Mutating a minibinder against a UPF0301 protein

The target is UPF0301 protein ASG49_10270 from Nocardioidaceae, possibly a single domain of it.

Target sequence: MQPARGSLLISSATLQDPSFARSLVLVVDSDDDGSLGVILNRPSATPVGEVLSAWSDVTTAPQVLFSGGPVEGNAALALARLSGSRRPDAWQPLTPTIGVVDLDRPAEDYVGLVSAVRVYAGYAGWGAGQLDREIEEGSWHLAPAEEHDLFSTSPDTLWRQVLRRQPGAVAMLATMPEDASLN

Starting minibinder: MRVVRARVLSGNASTPRFVDVLIDDDDLDPVSVRDNGEEYKVKEVVEIDPDDGILTVKTDDEELRLRLFGIRL

The predicted pose of the binder on its target:
């Protein structure tokens, strides 16, 4: 059973894959054929304005591309938060207030309709059943996504912040060292 | 020509499949699908659902149901 769109994947403290260690992944699309997600907490050094100049002013600080995952670093997608009850045209909802925006449209179409935008270069993908197996094996903890996580201005502390607010034993994992091999 | 990134919704793959869709700027028609550097002409548009980002096309080789999600930089 695939996690739904808008779910948050919290990498296990013991996950050692460099692509995903200490990462938070938002599930953007998911069904029986597989899943698509973006890593929320890995800003890059590339300003949005150098690559997508029309989108620079609408993006939320830090106004850089985020590294969304190991697949196709020269492809991009963007998430936005609605400012009110009106939706832009070309809006793919993930939650009642969060959706995927169409970067192929003028950024001006979103002005006044969204209050935050973040652009991700690259993404994560899972084939059919793959994400379910990874969750069952303990690689990911599943939680509902929170708006403030998606547009955090403190990405380098976000993984531990999210982990600490989880129930029970999962929260205790927030005390583990960043490099599990040191223990 | 606009290049949109899509996830293939065709099931049963052990690894995910992503393609580019090349769209004509003037009439907004999908012209071709680019997969691993190979380009396949769209012969028929089976379904367009812009609210869900769904595009279903036929090429000479297969019918592809696609979720459009991004752009090529």
């Amino acid at each position: 059973m695939q996690p739904a769109r808008g779910s948050l994947l919290i990498s296990s403290a013991t996950l050692q894959d460099p692509s995903f260690a200490r990462s938070l992944v938002l599930v953007v699309d998911s069904d029986d054929d597989g899943s698509l997600g973006v890593i929320l907490n890995r800003p890059s050094a590339t300003p949005v304005g150098e690559v997508l100049s029309a989108w620079s002013d609408v993006t939320t600080a830090p106004q850089v591309l985020f590294s969304g995952g190991p697949v196709e670093g020269n492809a991009a997608l963007a998430l936005a938060r609605l400012s009110g009850s009106r939706r832009p045209d070309a809006w793919q909802p993930l939650t009642p207030t969060i959706g995927v925006v169409d970067l192929d449209r003028p950024a001006e179409d979103y002005v006044g309709l969204v209050s935050a935008v973040r652009v991700y270069a690259g993404y994560a993908g899972w084939g059919a059943g793959q994400l379910d197996r990874e969750i069952e094996e303990g690689s990911w903890h599943l939680a509902p996504a929170e708006e403030h996580d998606l547009f955090s201005t403190s990405p380098d502390t976000l993984w531990r912040q999210v982990l600490r607010r989880q129930p029970g034993a999962v929260a205790m994992l927030a005390t583990m060292p960043e490099d599990a091999s040191l223990n | 020509m606009r290049v949109v990134r899509a996830r293939v919704l065709s099931g049963n793959a052990s690894t995910p499949r992503f393609v580019d869709v090349l769209i004509d700027d003037d009439d907004l028609d999908p012209v071709s699908v680019r997969d691993n550097g190979e380009e396949y002409k769209v012969k028929e548009v089976v379904e367009i659902d812009p609210d869900d980002g769904i595009l279903t096309v036929k090429t000479d080789d297969e019918e592809l149901r696609l979720r459009l999600f991004g752009i090529r930089l």

All structures here are predicted, and the binding outcomes are computed from them rather than measured.

The first round makes the binder mutation Asp51Asn, which is predicted to be tolerated. Either side chain only brushes target Trp91 and Gln92 from its loop, so the charge seems to matter little. The starting design remains the template.

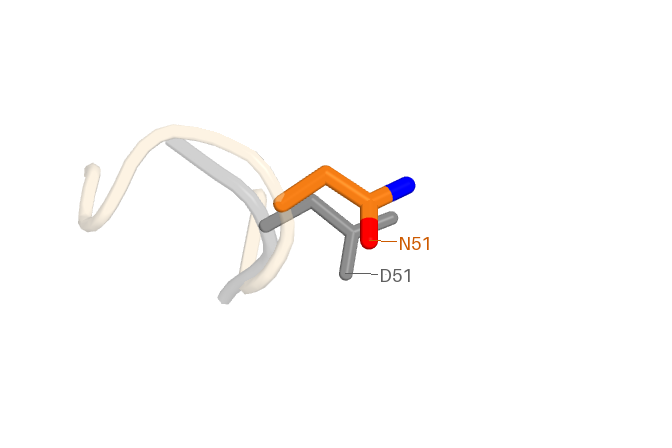
Asp51Asn, with no target residue near enough to draw; in close-ups the old side chain is gray, the new one orange and the target blue. Dashes in these pictures mark polar contacts in a single prediction; a bond that most other predictions lack is treated as absent in the text.

Round two, Arg7Leu, is predicted to be severely damaging. From the binder's first strand, Arg7 forms salt bridges with target Asp29 and Asp31 and a hydrogen bond to the Gly34 backbone. A leucine side chain can offer neither to this acidic patch, which probably explains why the variant cannot be placed reliably. It is discarded.

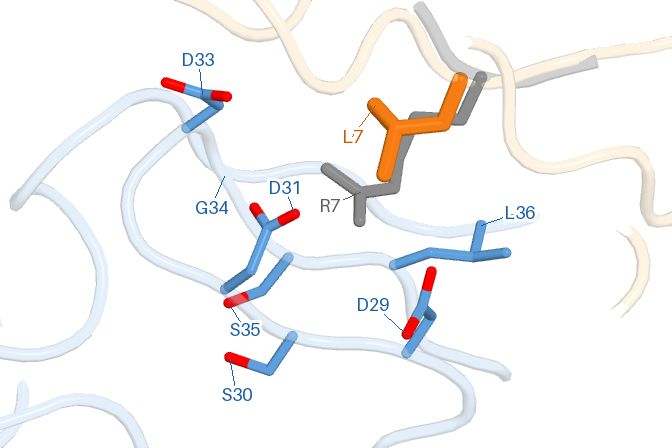
Arg7Leu beside target Asp29, Asp31 and Gly34.

Arg2Phe, Leu9Phe and Ser14Gln come together in round three, and the prediction is heavily damaging, with no dependable complex. Binder Arg2 had packed and paired with target Asp104, while Leu9 and Ser14 lay at the fringe. The lost salt bridge or an aromatic ring beside the acidic patch could be responsible, but the effects cannot be separated. None is kept.

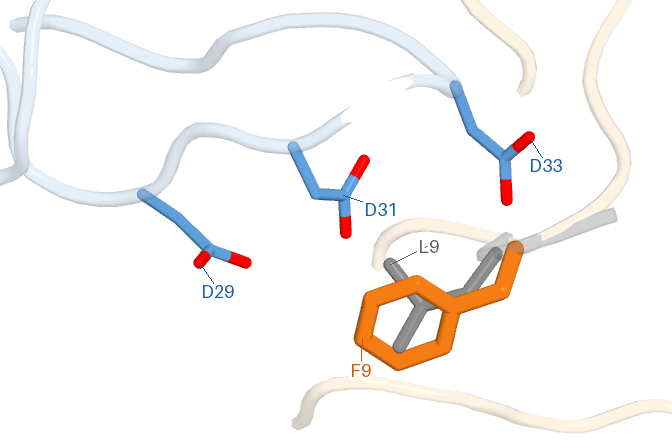
Leu9Phe beside target Asp29, Asp31 and Asp33.

In round four, Val4Leu is predicted to be advantageous. Valine, in the first strand, scarcely reaches target Asp104, whereas the longer leucine packs against it, presumably filling spare room at the interface. This variant becomes the template.

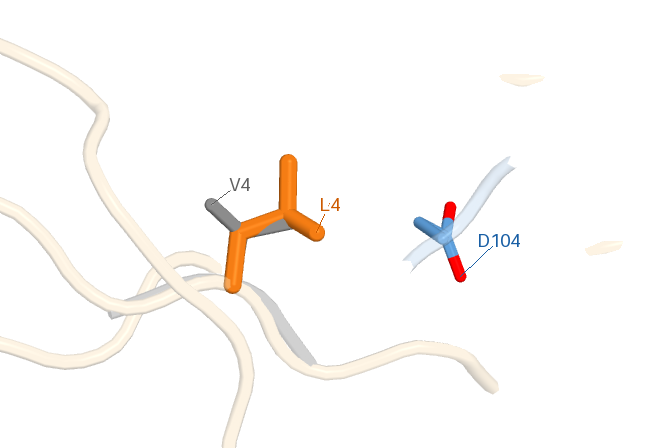
Val4Leu beside target Asp104.

Round five tries Arg7Lys, which is predicted to be damaging. Lysine keeps the salt bridges to target Asp29 and Asp31 and packs on Asp29, but loses the hydrogen bond to Gly34. Elsewhere, binder Gly11 gains a backbone hydrogen bond to target Asp33, and binder Pro16 leaves target Gly125. Set beside the larger penalty for leucine, this suggests that charge does part of the job and arginine's longer, branched hydrogen-bonding group does the rest. Arg7 stays.

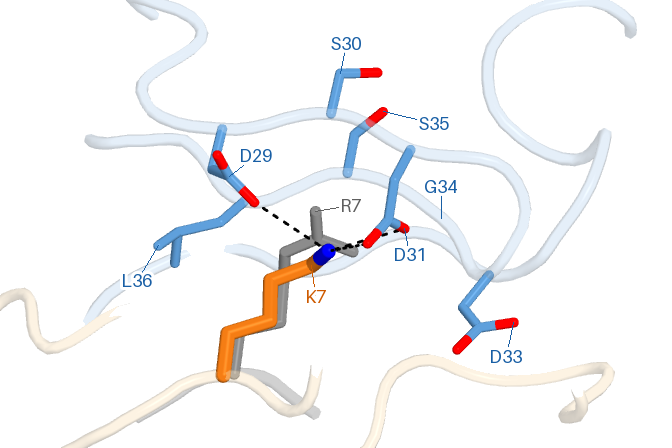
Arg7Lys beside target Asp29, Asp31 and Gly34.

The pairing of Arg5His and Thr15Lys in round six is predicted to be advantageous. Histidine, in the first strand, gives up the salt bridge to target Glu72 but still packs on Glu72 and Ala75, and now lies against Tyr123 as well as hydrogen bonding to it. Loop position 15 only grazes target Gly127, before and after. Binder Arg2 also loses its packing on target Asp104. Ring packing against the tyrosine is a plausible source of the gain, although neither mutation is tested alone. Both enter the template.

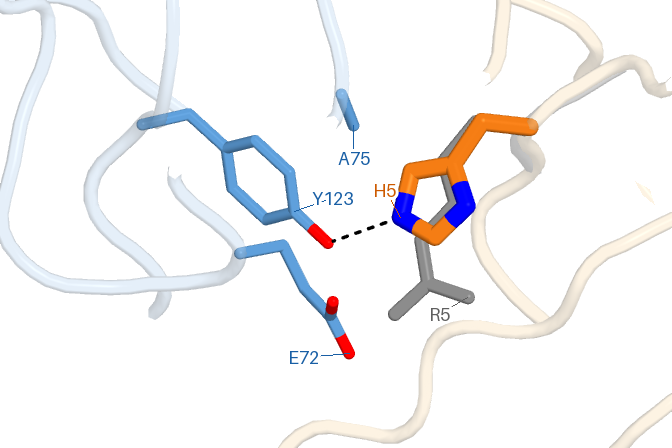
Arg5His beside target Glu72, Ala75 and Tyr123.

For Phe18Leu, in round seven, the prediction is strongly damaging. Phenylalanine, in the second strand, covers target Leu36, Tyr123 and Gly125; leucine reaches only Leu36, and binder His5 loses its hydrogen bond to Tyr123. The broad ring appears to support its neighbour as well as burying surface, so Phe18 is retained.

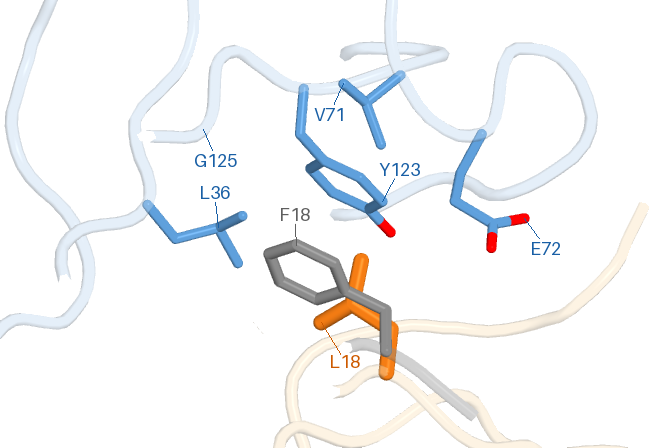
Phe18Leu beside target Leu36, Tyr123 and Gly125.

Round eight combines Asp20Lys with Asp52Asn and is predicted to be very damaging. Position 20, in the second strand, had no stable contact, and lysine now forms a salt bridge with target Glu72. However, binder Arg72 loses its own bridge to that glutamate, and binder His5 its hydrogen bond to target Tyr123. Loop position 52 stays marginal to target Gln92. The new ion pair may simply displace better interactions, though Asp52Asn could share the blame. The template is unchanged.

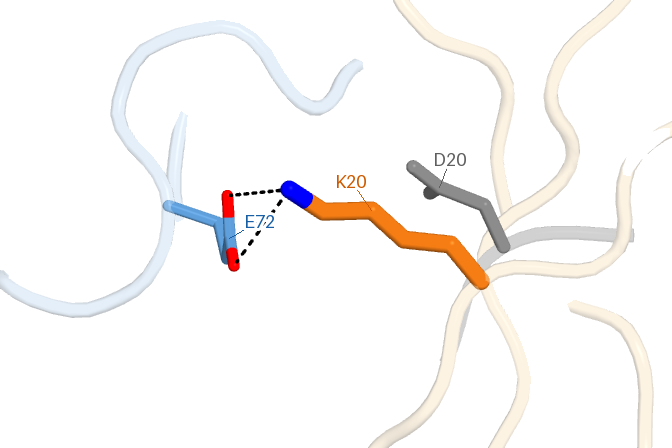
Asp20Lys beside target Glu72.

Phe69Ala, in round nine, is predicted to be profoundly damaging. From the seventh strand, Phe69 packs on target Leu36, Leu77 and Tyr123. A methyl group would leave this hydrophobic surface largely uncovered, a likely reason that no convincing binding arrangement emerges. The phenylalanine is kept.

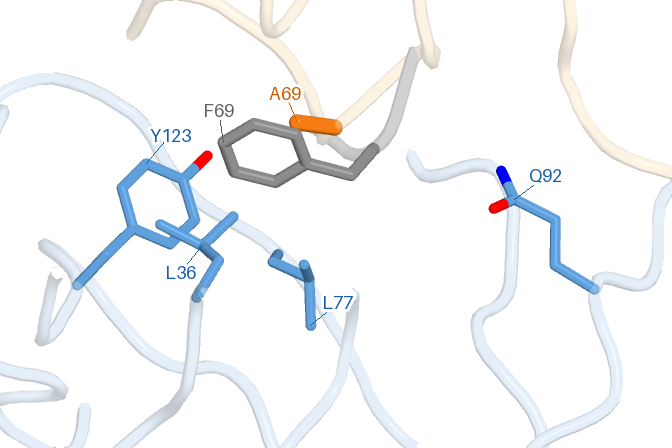
Phe69Ala beside target Leu36, Leu77 and Tyr123.

Round ten repeats Asp51Asn on the current template, and again it is predicted to be tolerated. Faint contact with target Trp91 persists and that with Gln92 fades, while binder Pro16 stops packing on target Gly127. These shifts have no evident effect, and the mutation is not adopted.

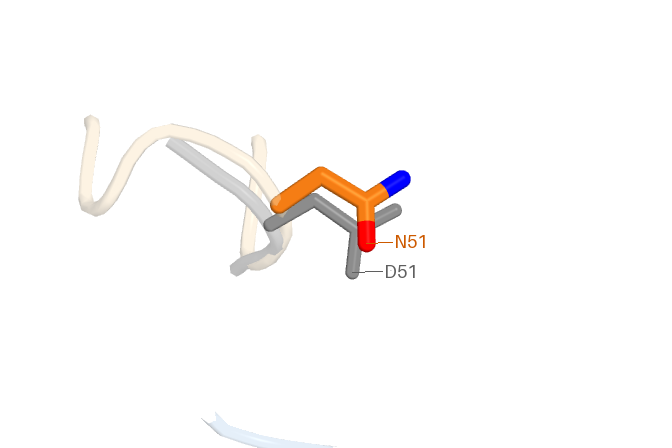
Asp51Asn, with no target residue close enough to show.

In round eleven, Pro16Gly, Asp51Asn and Gly70Ala together are predicted to be advantageous. Proline had packed on target Gly125, Trp126 and Gly127, whereas glycine merely approaches Asp33. Asn51 remains peripheral, but the new methyl group of Ala70, in the seventh strand, packs on target Leu77. Elsewhere, binder Pro50 settles on target Ala90, binder Asp52 pairs with target Arg5, and binder Arg2 regains its packing on Asp104, although binder Leu73 stops packing on Asn74. The binder seems to reseat slightly. Since Asp51Asn alone was neutral, the other mutations are likelier contributors, but neither is isolated. All three join the template.

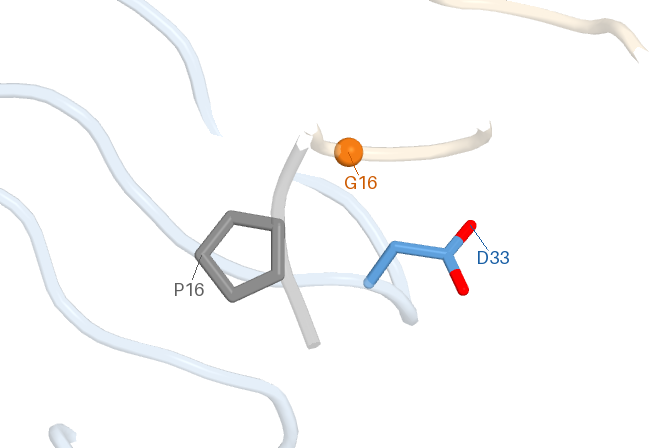
Pro16Gly near target Asp33, with the old binder laid onto the new pose.

A strongly damaging outcome is predicted for round twelve, which introduces His5Met, Arg7Met and Leu73Tyr. The complex can no longer be modelled with confidence. Methionine cannot reproduce the bond from His5 to target Tyr123 or the salt bridges of Arg7, and tyrosine may be too bulky where the terminal Leu73 packs on target Val51, Leu52 and Ala76. The earlier substitutions at position 7 make Arg7Met a suspect, without clearing the others. All are dropped.

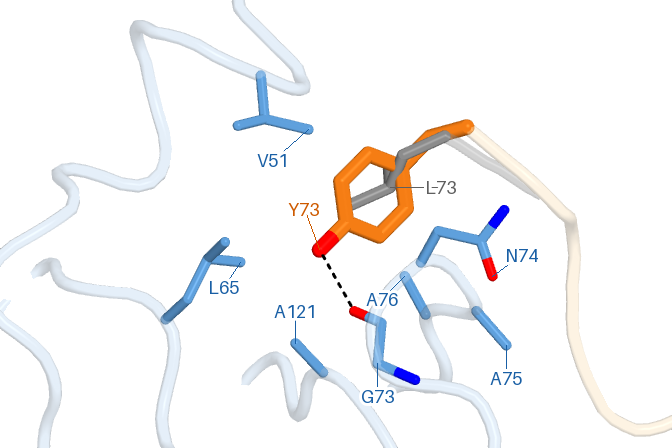
Leu73Tyr beside target Val51, Asn74 and Ala76.

Round thirteen brings Arg67Met, Ala70Val and Leu73Lys, a combination predicted to be highly damaging and left without a credible pose. Binder Arg67, despite lying near the like-charged target Arg5, had packed on Asp29 and Gln92 and formed a salt bridge with Asp29, which methionine cannot make. Valine might crowd target Leu77, and lysine replaces a leucine that had hydrophobic partners. Any of these could contribute, and the template stands.

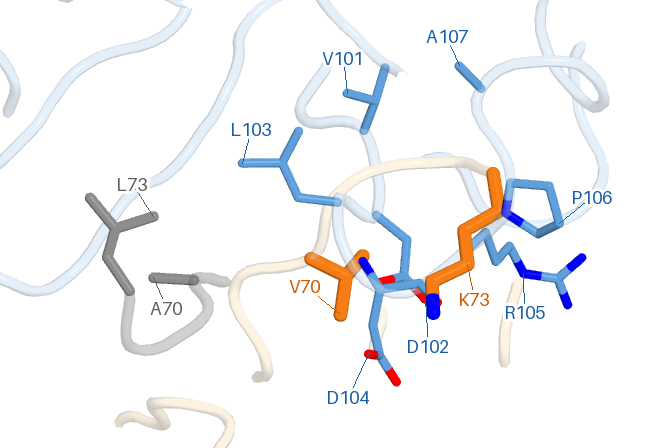
Leu73Lys and Ala70Val, with the variant laid onto the earlier pose and target Val101 to Ala107 drawn.

Gly16Lys, Asp52Phe and Phe69Glu, in round fourteen, are also predicted to be severely damaging, and the binder's position becomes uncertain. Gly16 had little contact, but Asp52 paired with target Arg5 and made a backbone hydrogen bond to Trp91, and Phe69 packed on target Leu36 and Tyr123. Putting a charge on that hydrophobic surface is probably costly, given the alanine result, though the lost salt bridge may add to it. None is carried forward.

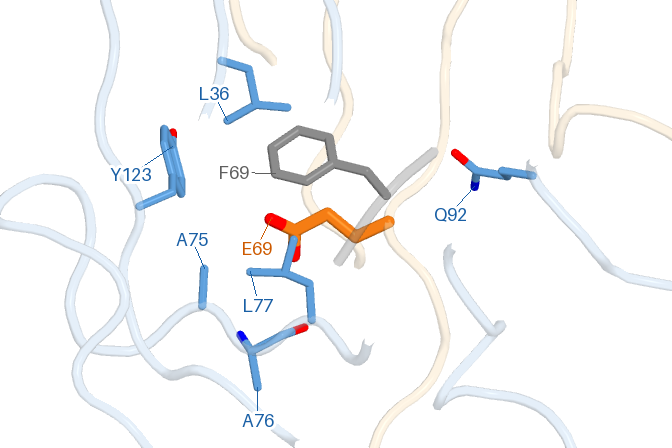
Phe69Glu near target Leu36, Leu77 and Tyr123, with the variant laid onto the earlier pose.

Round fifteen, Leu68Ile, is predicted to be tolerated. This seventh-strand residue binds target Gln92 through a backbone hydrogen bond, which isoleucine preserves. With nothing gained, leucine remains.

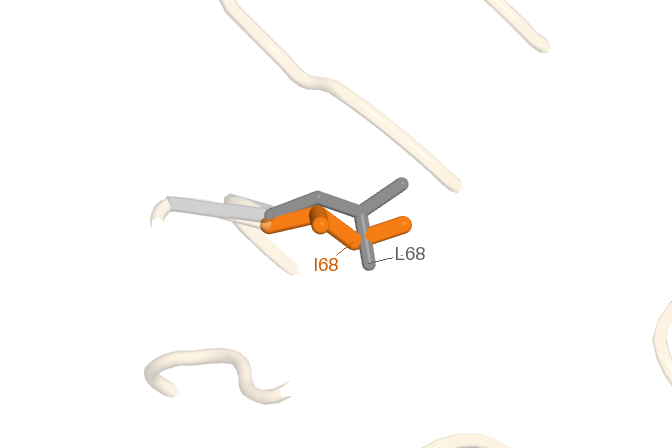
Leu68Ile, with no target residue within drawing range.

In round sixteen, Leu9Asn is likewise predicted to be tolerated. Both side chains sit at the edge of the interface, hardly meeting target Asp29, so hydrophobicity seems unnecessary at this first-strand position. The template is left as it is.

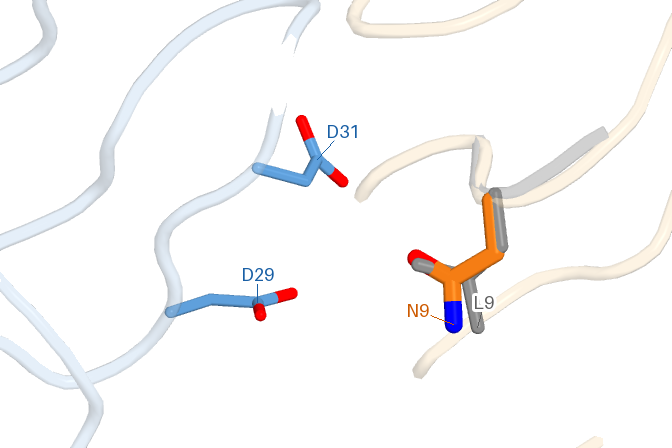
Leu9Asn beside target Asp29 and Asp31.

The best design overall is the template from round eleven, carrying Val4Leu, Arg5His, Thr15Lys, Pro16Gly, Asp51Asn and Gly70Ala. Its interface is modelled with confidence, and it is predicted to bind far better than the starting design.

Final sequence: MRVLHARVLSGNASKGRFVDVLIDDDDLDPVSVRDNGEEYKVKEVVEIDPNDGILTVKTDDEELRLRLFAIRL

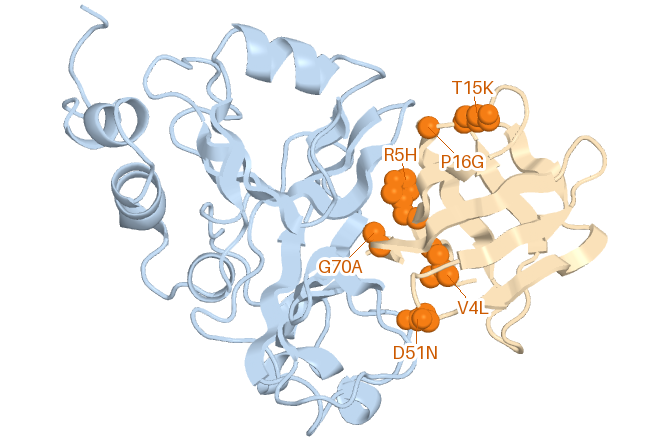
The whole final complex, with the target pale blue, the binder pale orange and side chains that differ from the start as orange spheres.

Against this target, the predictions favor phenylalanine at binder positions 18 and 69, covering target Leu36 and Tyr123, and arginine at position 7, engaging Asp29, Asp31 and the Gly34 backbone. They also favor leucine at position 4 against target Asp104. Histidine at position 5 against Tyr123 and alanine at position 70 against Leu77 belong to improved designs, although their individual worth is unresolved.

The modelled interface further relies on backbone hydrogen bonds from binder Ile71 and Leu73 to target Ala76 and Asn74, with those side chains packing on Leu103 and on Val51 and Leu52, respectively. Around them, binder Arg2, Asp52, Arg67 and Arg72 pair with target Asp104, Arg5, Asp29 and Glu72, though none is tested singly. Binder positions 9, 51 and 68 accept the single substitutions tried. The predictions argue against shrinking either phenylalanine, replacing Arg7 even with lysine and, more tentatively, putting a charge on the hydrophobic contacts or adding a rival partner for target Glu72.